The target is an FMN-binding flavin reductase domain protein from Micromonosporaceae.

Target sequence: MTTSPWPPRPIPGDTTADRPHLPMRPLWGCDTCRAEWPCPAARAALLVEYRDNLVALRVYLSALMTEADPQLSKVNKATDLYRRFISWA

Starting nanobody, numbered sequentially along the chain: EVQLVESGGGLVQAGGSLRLSCAASGFTFSSSSMGWYRQAPGKQRVVVASISSSGGTLYPDSVKGRFTISRDNAKNTVYLQMNSLKPEDTAVYYCAKLHPTRETENHWGQGTQVTVSS

The two are predicted to dock like this:
Amino acid sequence: MTTSPWPPRPIPGDTTADRPHLPMRPLWGCDTCRAEWPCPAARAALLVEYRDNLVALRVYLSALMTEADPQLSKVNKATDLYRRFISWA
Amino acid sequence: EVQLVESGGGLVQAGGSLRLSCAASGFTFSSSSMGWYRQAPGKQRVVVASISSSGGTLYPDSVKGRFTISRDNAKNTVYLQMNSLKPEDTAVYYCAKLHPTRETENHWGQGTQVTVSS
């Protein structure tokens, strides 16, 4: 079972629409679409990747939420992190 | 050796503007994420802008719409344009090379003082 933070993917083409939707620390916005990460595209990709093991997805997202909490707290964005990181999985 | 040298700080009246520069060396600048942080006396160092290697930018709400980060990969330089400055923006501003996953492993410049008088 993979536990890597994100799947490695080749990026087909040279537009930002084809780039993976990865978090950019410390503000945890999406590097591609600039929404709060996990953005809708990142959520969809993670659900596809982990479709056969959602428990592993939740463990992975819990680790990311733990990392993000102190970073987002410094900018008053740590409210409701469970809903942001976990509840949709 | 990673080196980051900030410049452009100074004293400015409230409502004014200031542009900070950060000259970078010792690493592949074009593939690195960069940021600006600030630290007021007695406070924690906090992020005020970040820019990815692809040019995506992020800001906390406290400066969004007033501060703009940009980069010039040909000059290995990152900039912070600060407009509509307020006394609460007074701080030492630090350029940072952002570690991909661990903020504690960022590389920091020595900082440049920005003082905003009312």
């Amino acid at each position: 079972m993979t536990t890597s933070p994100w799947p490695p993917r080749p990026i087909p083409g040279d537009t930002t629409a084809d780039r993976p939707h990865l978090p950019m620390r410390p503000l945890w916005g999406c590097d591609t679409c600039r929404a709060e990460w996990p953005c809708p595209a990142a959520r969809a990709a993670l659900l596809v990747e982990y479709r056969d093991n959602l428990v592993a997805l939740r463990v992975y997202l819990s680790a990311l939420m733990t990392e993000a909490d102190p970073q987002l707290s410094k900018v008053n964005k740590a409210t409701d992190l469970y809903r942001r990181f976990i509840s949709w999985a | 050796e990673v080196q980051l040298v900030e410049s452009g700080g100074g004293l400015v009246q409230a409502g004014g503007s200031l542009r900070l520069s950060c000259a970078a060396s010792g690493f592949t600048f074009s593939s690195s994420s960069m940021g600006w942080y600030r630290q007021a006396p007695g406070k924690q160092r906090v992020v005020v802008a970040s820019i990815s290697s692809s040019g995506g930018t992020l800001y906390p709400d406290s400066v969004k719409g007033r501060f703009t980060i940009s980069r010039d990969n040909a000059k290995n330089t990152v900039y912070l344009q600060m407009n509509s400055l307020k006394p609460e923006d007074t701080a030492v501003y630090y350029c940072a090379k952002l570690h991909p996953t661990r903020e504690t492993e960022n590389h920091w410049g020595q900082g440049t003082q920005v003082t905003v008088s009312s």

All structures and binding effects described here come from computational prediction, not from measurement.

The first round mutates glycine 56 to tryptophan in the binder's CDR2 loop and is predicted to be strongly deleterious. Gly56 lies just within reach of target Met24, Asp31 and Arg34, whereas the mutant cannot be placed reliably on the target. There may be no room for an indole ring, or the loop may need glycine's flexibility. The starting design remains the current lead.

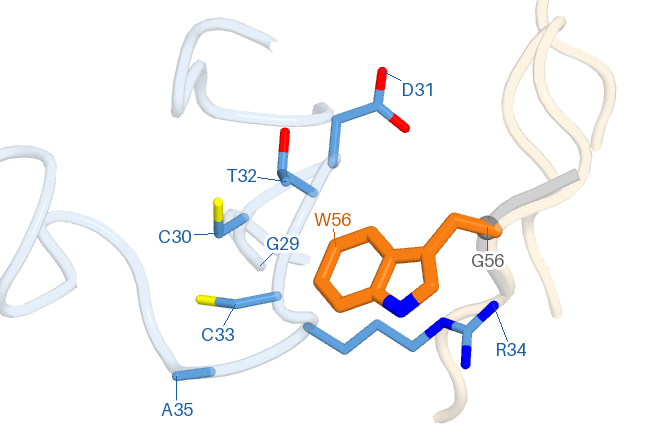
Glycine 56 to tryptophan, overlaid on the earlier pose near target Asp31 and Arg34, with the old residue gray, the new one orange and target residues blue. Here and below, any dashes link polar atoms that lie close in one sampled model; only those that persist from model to model count as bonds in the text.

Next door, threonine 57 to alanine is favored by the calculation and gives a new lead. Both residues only graze target Arg34, so the contacts do not explain the gain.

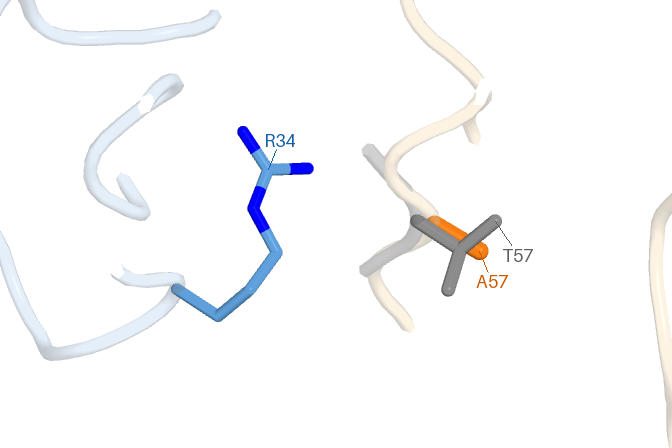
Threonine 57 to alanine, beside target Arg34.

With Ala57 in place, mutating serine 52 to glycine in CDR2 makes predicted affinity much lower. Ser52 rests against target Met24 and hydrogen-bonds to target Asp31. Glycine has no side chain to do either, and no convincing complex emerges, suggesting that this small polar group helps anchor the loop. Serine stays.

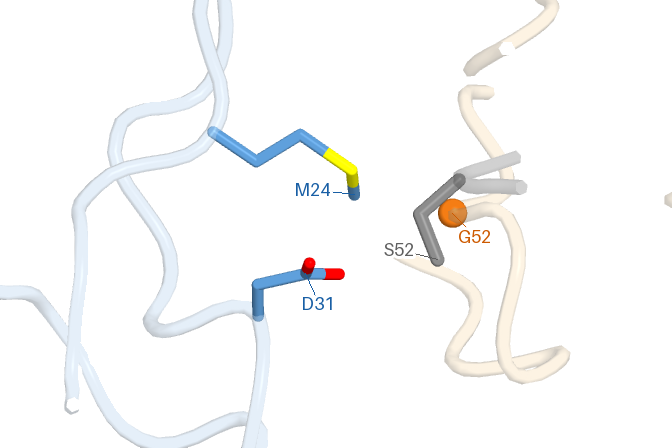
Serine 52 to glycine, with target Met24 and Asp31.

Serine 52 to phenylalanine also scores far below the current lead. A ring could in principle lie against target Met24, but it offers target Asp31 no hydroxyl and probably crowds the site. The binding mode is again uncertain, and the mutation is dropped.

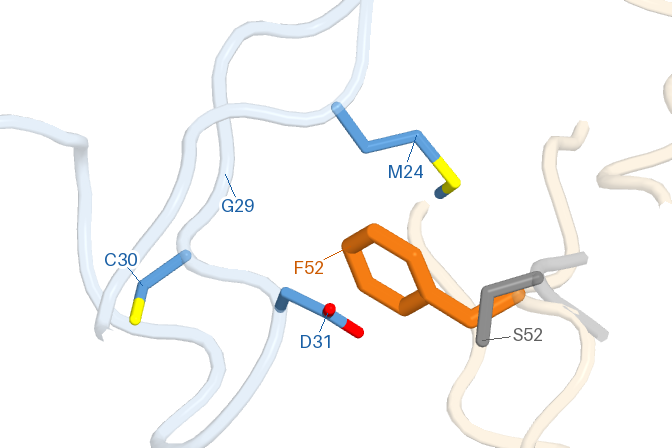
Serine 52 to phenylalanine, near target Met24, Gly29 and Asp31.

In CDR3, threonine 101 to valine is disfavored by the calculation. Thr101 sits against target Arg25, while valine only brushes that residue and target Glu67 and Gln71. Since the two side chains are nearly the same shape, the hydroxyl appears to suit these polar surroundings better than a methyl group. Threonine is retained.

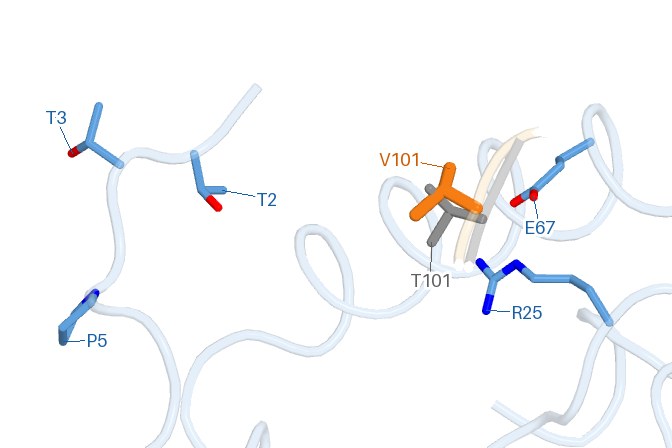
Threonine 101 to valine, near target Arg25 and Glu67.

Leucine 58 to asparagine, in CDR2, is predicted to be strongly deleterious. In the current lead, Leu58 spans target Met24, Leu27, Gly29 and Arg34; asparagine keeps only Leu27 and Gly29. The salt bridge from binder Asp61 to target Lys77 also disappears, as does the packing of binder Thr101 against target Arg25. A polar amide seems a poor match for this largely nonpolar patch, and leucine stays.

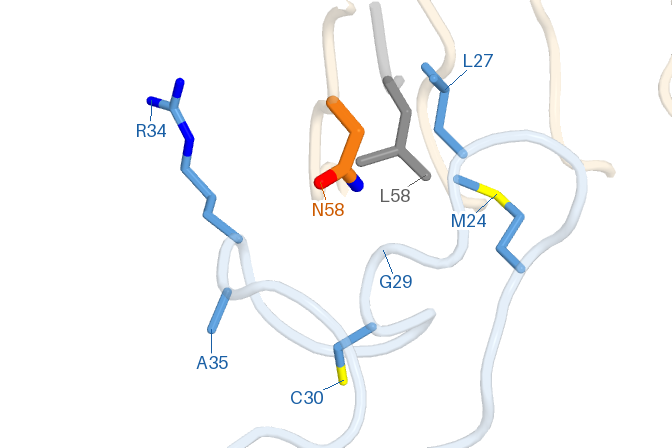
Leucine 58 to asparagine, with target Met24, Leu27, Gly29 and Arg34.

The next round mutates glutamate 103 to tryptophan in CDR3, and predicted affinity is much lower. Glu103 forms a salt bridge with target Lys74, which a neutral indole cannot replace, and the mutant has no well-defined placement. Lost charge, added bulk or both may be responsible. The lead is unchanged.

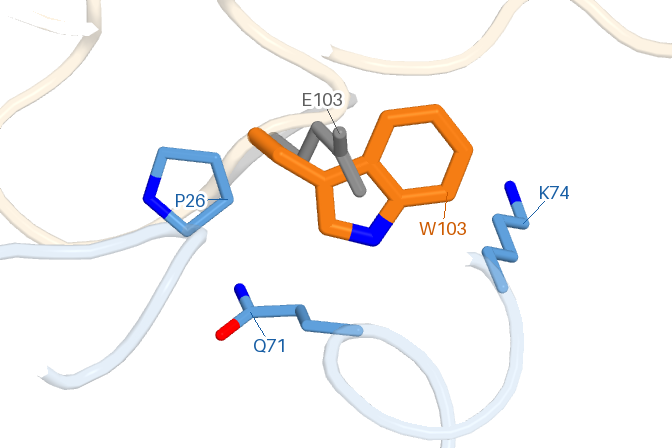
Glutamate 103 to tryptophan, near target Pro26, Gln71 and Lys74.

Serine 54 to arginine, in CDR2, is predicted to be beneficial. Serine hydrogen-bonds to target Arg19, whereas arginine forms a salt bridge with target Asp31 and a hydrogen bond to target Thr32. Its positive charge also comes close to that of Arg19, but the new pairing apparently outweighs the repulsion. Arg54 joins Ala57 in the current lead.

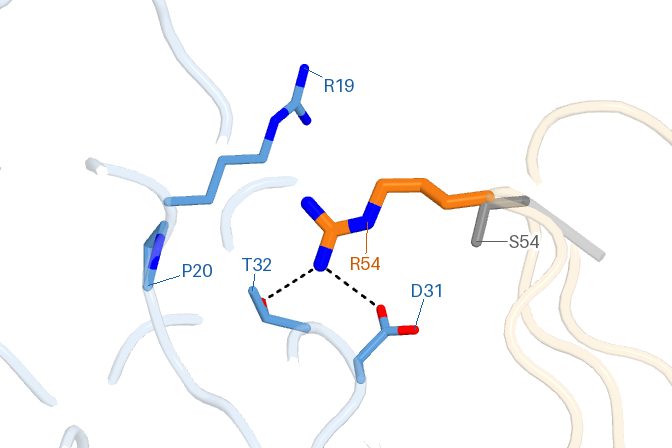
Serine 54 to arginine, among target Arg19, Asp31 and Thr32.

Leucine 58 to phenylalanine is predicted to be neutral. The ring covers the same target residues as leucine. Elsewhere, binder Val46 gains contact with target Val75, binder Asp61 trades its bridge to target Lys77 for a backbone hydrogen bond with target Asn76, and binder Arg54 loses its bond to target Thr32. These shifts may roughly cancel, and the lead keeps leucine.

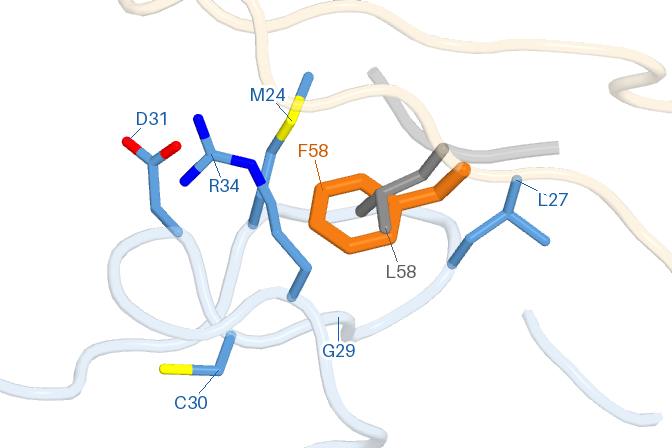
Leucine 58 to phenylalanine, with target Met24, Leu27, Gly29 and Arg34.

Serine 50 to aspartate, in CDR2, scores below the current lead and is set aside. Serine makes only glancing contact with target Met24 and Leu27, while aspartate presses against Met24 and forms a salt bridge with target Arg34. Binder Ser33 also meets Met24, and binder Gly56 gains a backbone hydrogen bond with Arg34. However, binder Ser52 and Arg54 lose their hydrogen bonds to target Asp31 and Thr32, binder Leu58 leaves Met24, and binder Lys64 approaches the like charge of target Lys77. The new salt bridge seems not to repay the disturbance around it.

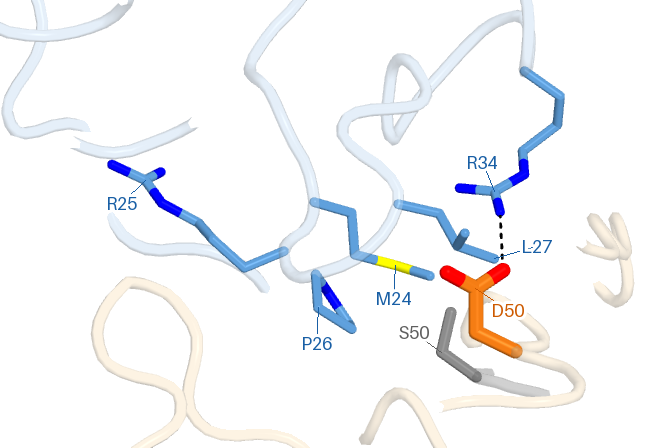
Serine 50 to aspartate, near target Met24, Leu27 and Arg34.

In CDR1, serine 33 to asparagine gives higher predicted affinity. Serine scarcely reaches target Met24, and the longer asparagine settles against it. This closer fit plausibly accounts for the gain, even though binder Arg54 gives up its hydrogen bond to target Thr32. The current lead now carries Asn33, Arg54 and Ala57.

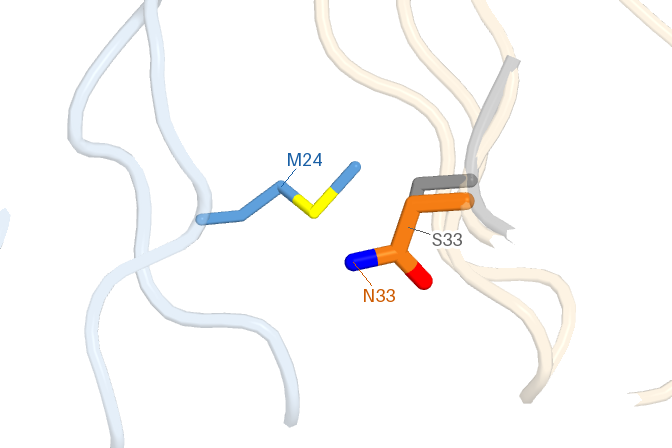
Serine 33 to asparagine, beside target Met24.

Alanine 57 to glutamine is predicted to be neutral, so alanine stays. Like alanine and threonine before it, glutamine only skims target Arg34. The position evidently accepts a longer side chain without making use of it.

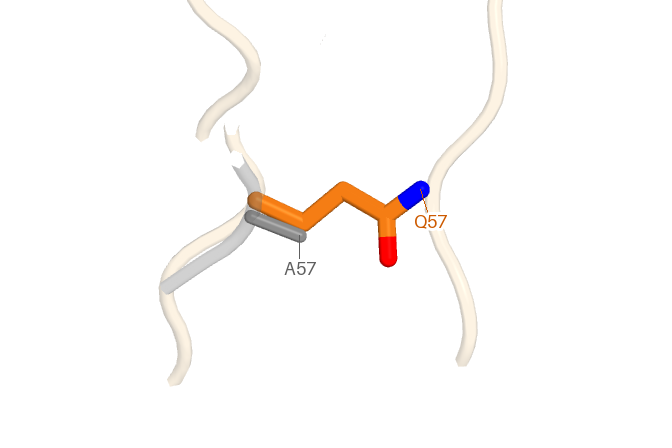
Alanine 57 to glutamine, with no target residue near enough to be drawn.

Leucine 58 to isoleucine is disfavored by the calculation and is not kept. Isoleucine holds target Met24, Leu27 and Gly29 but loses Arg34, although binder Arg54 regains its bond to target Thr32. Because the two residues are isomers, shape is the likely cause: branching next to the backbone may cover the patch less fully.

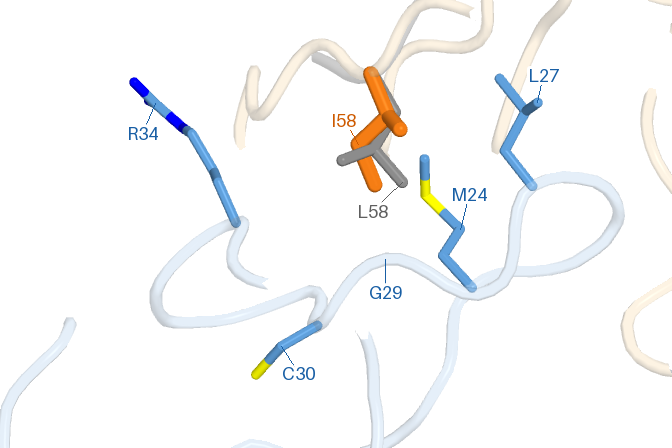
Leucine 58 to isoleucine, with target Met24, Leu27, Gly29 and Arg34.

With serine 52 to valine, predicted affinity is much lower, and the current lead stands. Valine cannot reproduce serine's hydrogen bond to target Asp31, and the model settles on no dependable complex. Smaller, modestly larger and much larger replacements all fare badly here, which points to the hydroxyl they all lack.

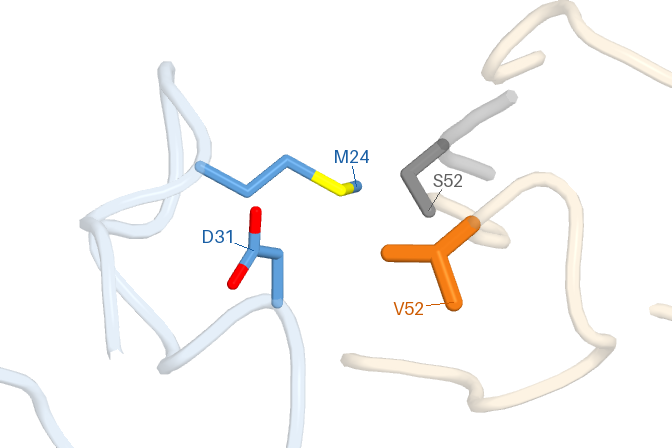
Serine 52 to valine, with target Met24 and Asp31.

Tyrosine 59 to phenylalanine, in CDR2, scores about level with the current lead. Either ring has only marginal contact with target Leu27, so this hydroxyl appears to contribute little. Tyrosine is retained.

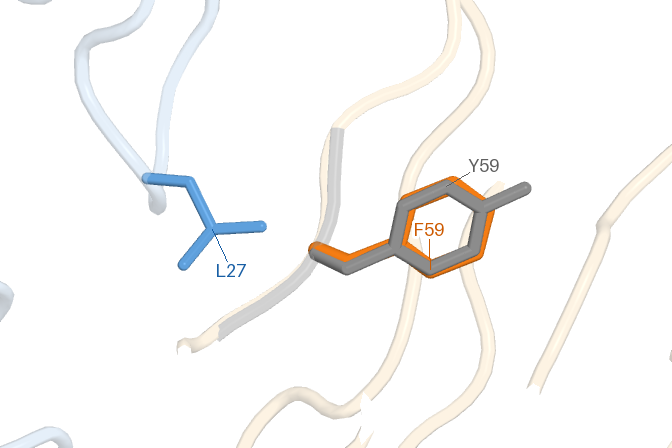
Tyrosine 59 to phenylalanine, beside target Leu27.

Leucine 58 to lysine is predicted to be strongly deleterious and is not adopted. Leucine's contacts with target Met24, Leu27, Gly29 and Arg34 give way to an uncertain binding mode. Lysine would probably bring a charge onto nonpolar surface, next to the like charge of Arg34.

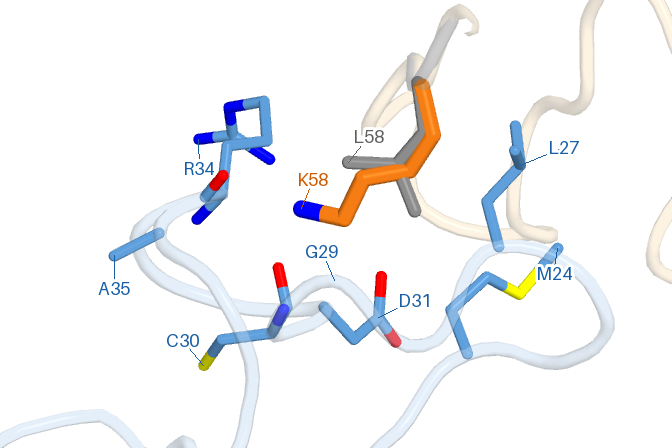
Leucine 58 to lysine, overlaid on the earlier pose near target Met24, Leu27, Gly29 and Arg34.

The best design of the series combines serine 33 to asparagine, serine 54 to arginine and threonine 57 to alanine. It scores far above the starting design, and its interface is predicted with confidence.

Its sequence is: EVQLVESGGGLVQAGGSLRLSCAASGFTFSSSNMGWYRQAPGKQRVVVASISSRGGALYPDSVKGRFTISRDNAKNTVYLQMNSLKPEDTAVYYCAKLHPTRETENHWGQGTQVTVSS

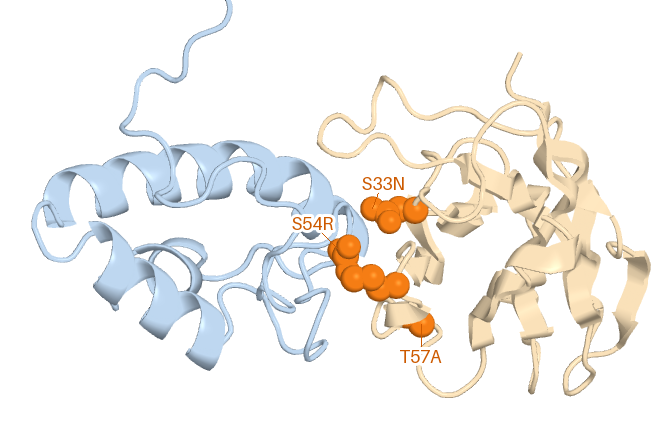
The final complex, with the target pale blue, the binder pale orange and the side chains that differ from the start as orange spheres.

Against this target, the predictions favor a binder whose CDR2 closely fits the loop residues from target Met24 to Arg34. Binder position 52 calls for serine, whose hydroxyl pairs with target Asp31. Position 58 calls for a hydrophobic side chain that spans target Met24, Leu27, Gly29 and Arg34, with leucine and phenylalanine preferred to isoleucine. Around this core, the calculation favors arginine at 54 to pair with target Asp31, asparagine at 33 against target Met24, and alanine or glutamine at 57. In CDR3, it favors keeping Thr101 against target Arg25 and Glu103 opposite target Lys74.

The binder's framework also takes part in the modelled interface, though no round tests it: Val46 meets target Lys74, Val47 meets target Pro26 and Leu27, Pro60 meets target Leu27 and Val75, and Asp61 pairs with target Lys77.

The predictions argue against tryptophan at binder positions 56 and 103, a polar or charged residue at 58, and removal of the hydroxyl at 52 or 101. They also disfavor aspartate at 50, where a new salt bridge comes at the expense of established contacts.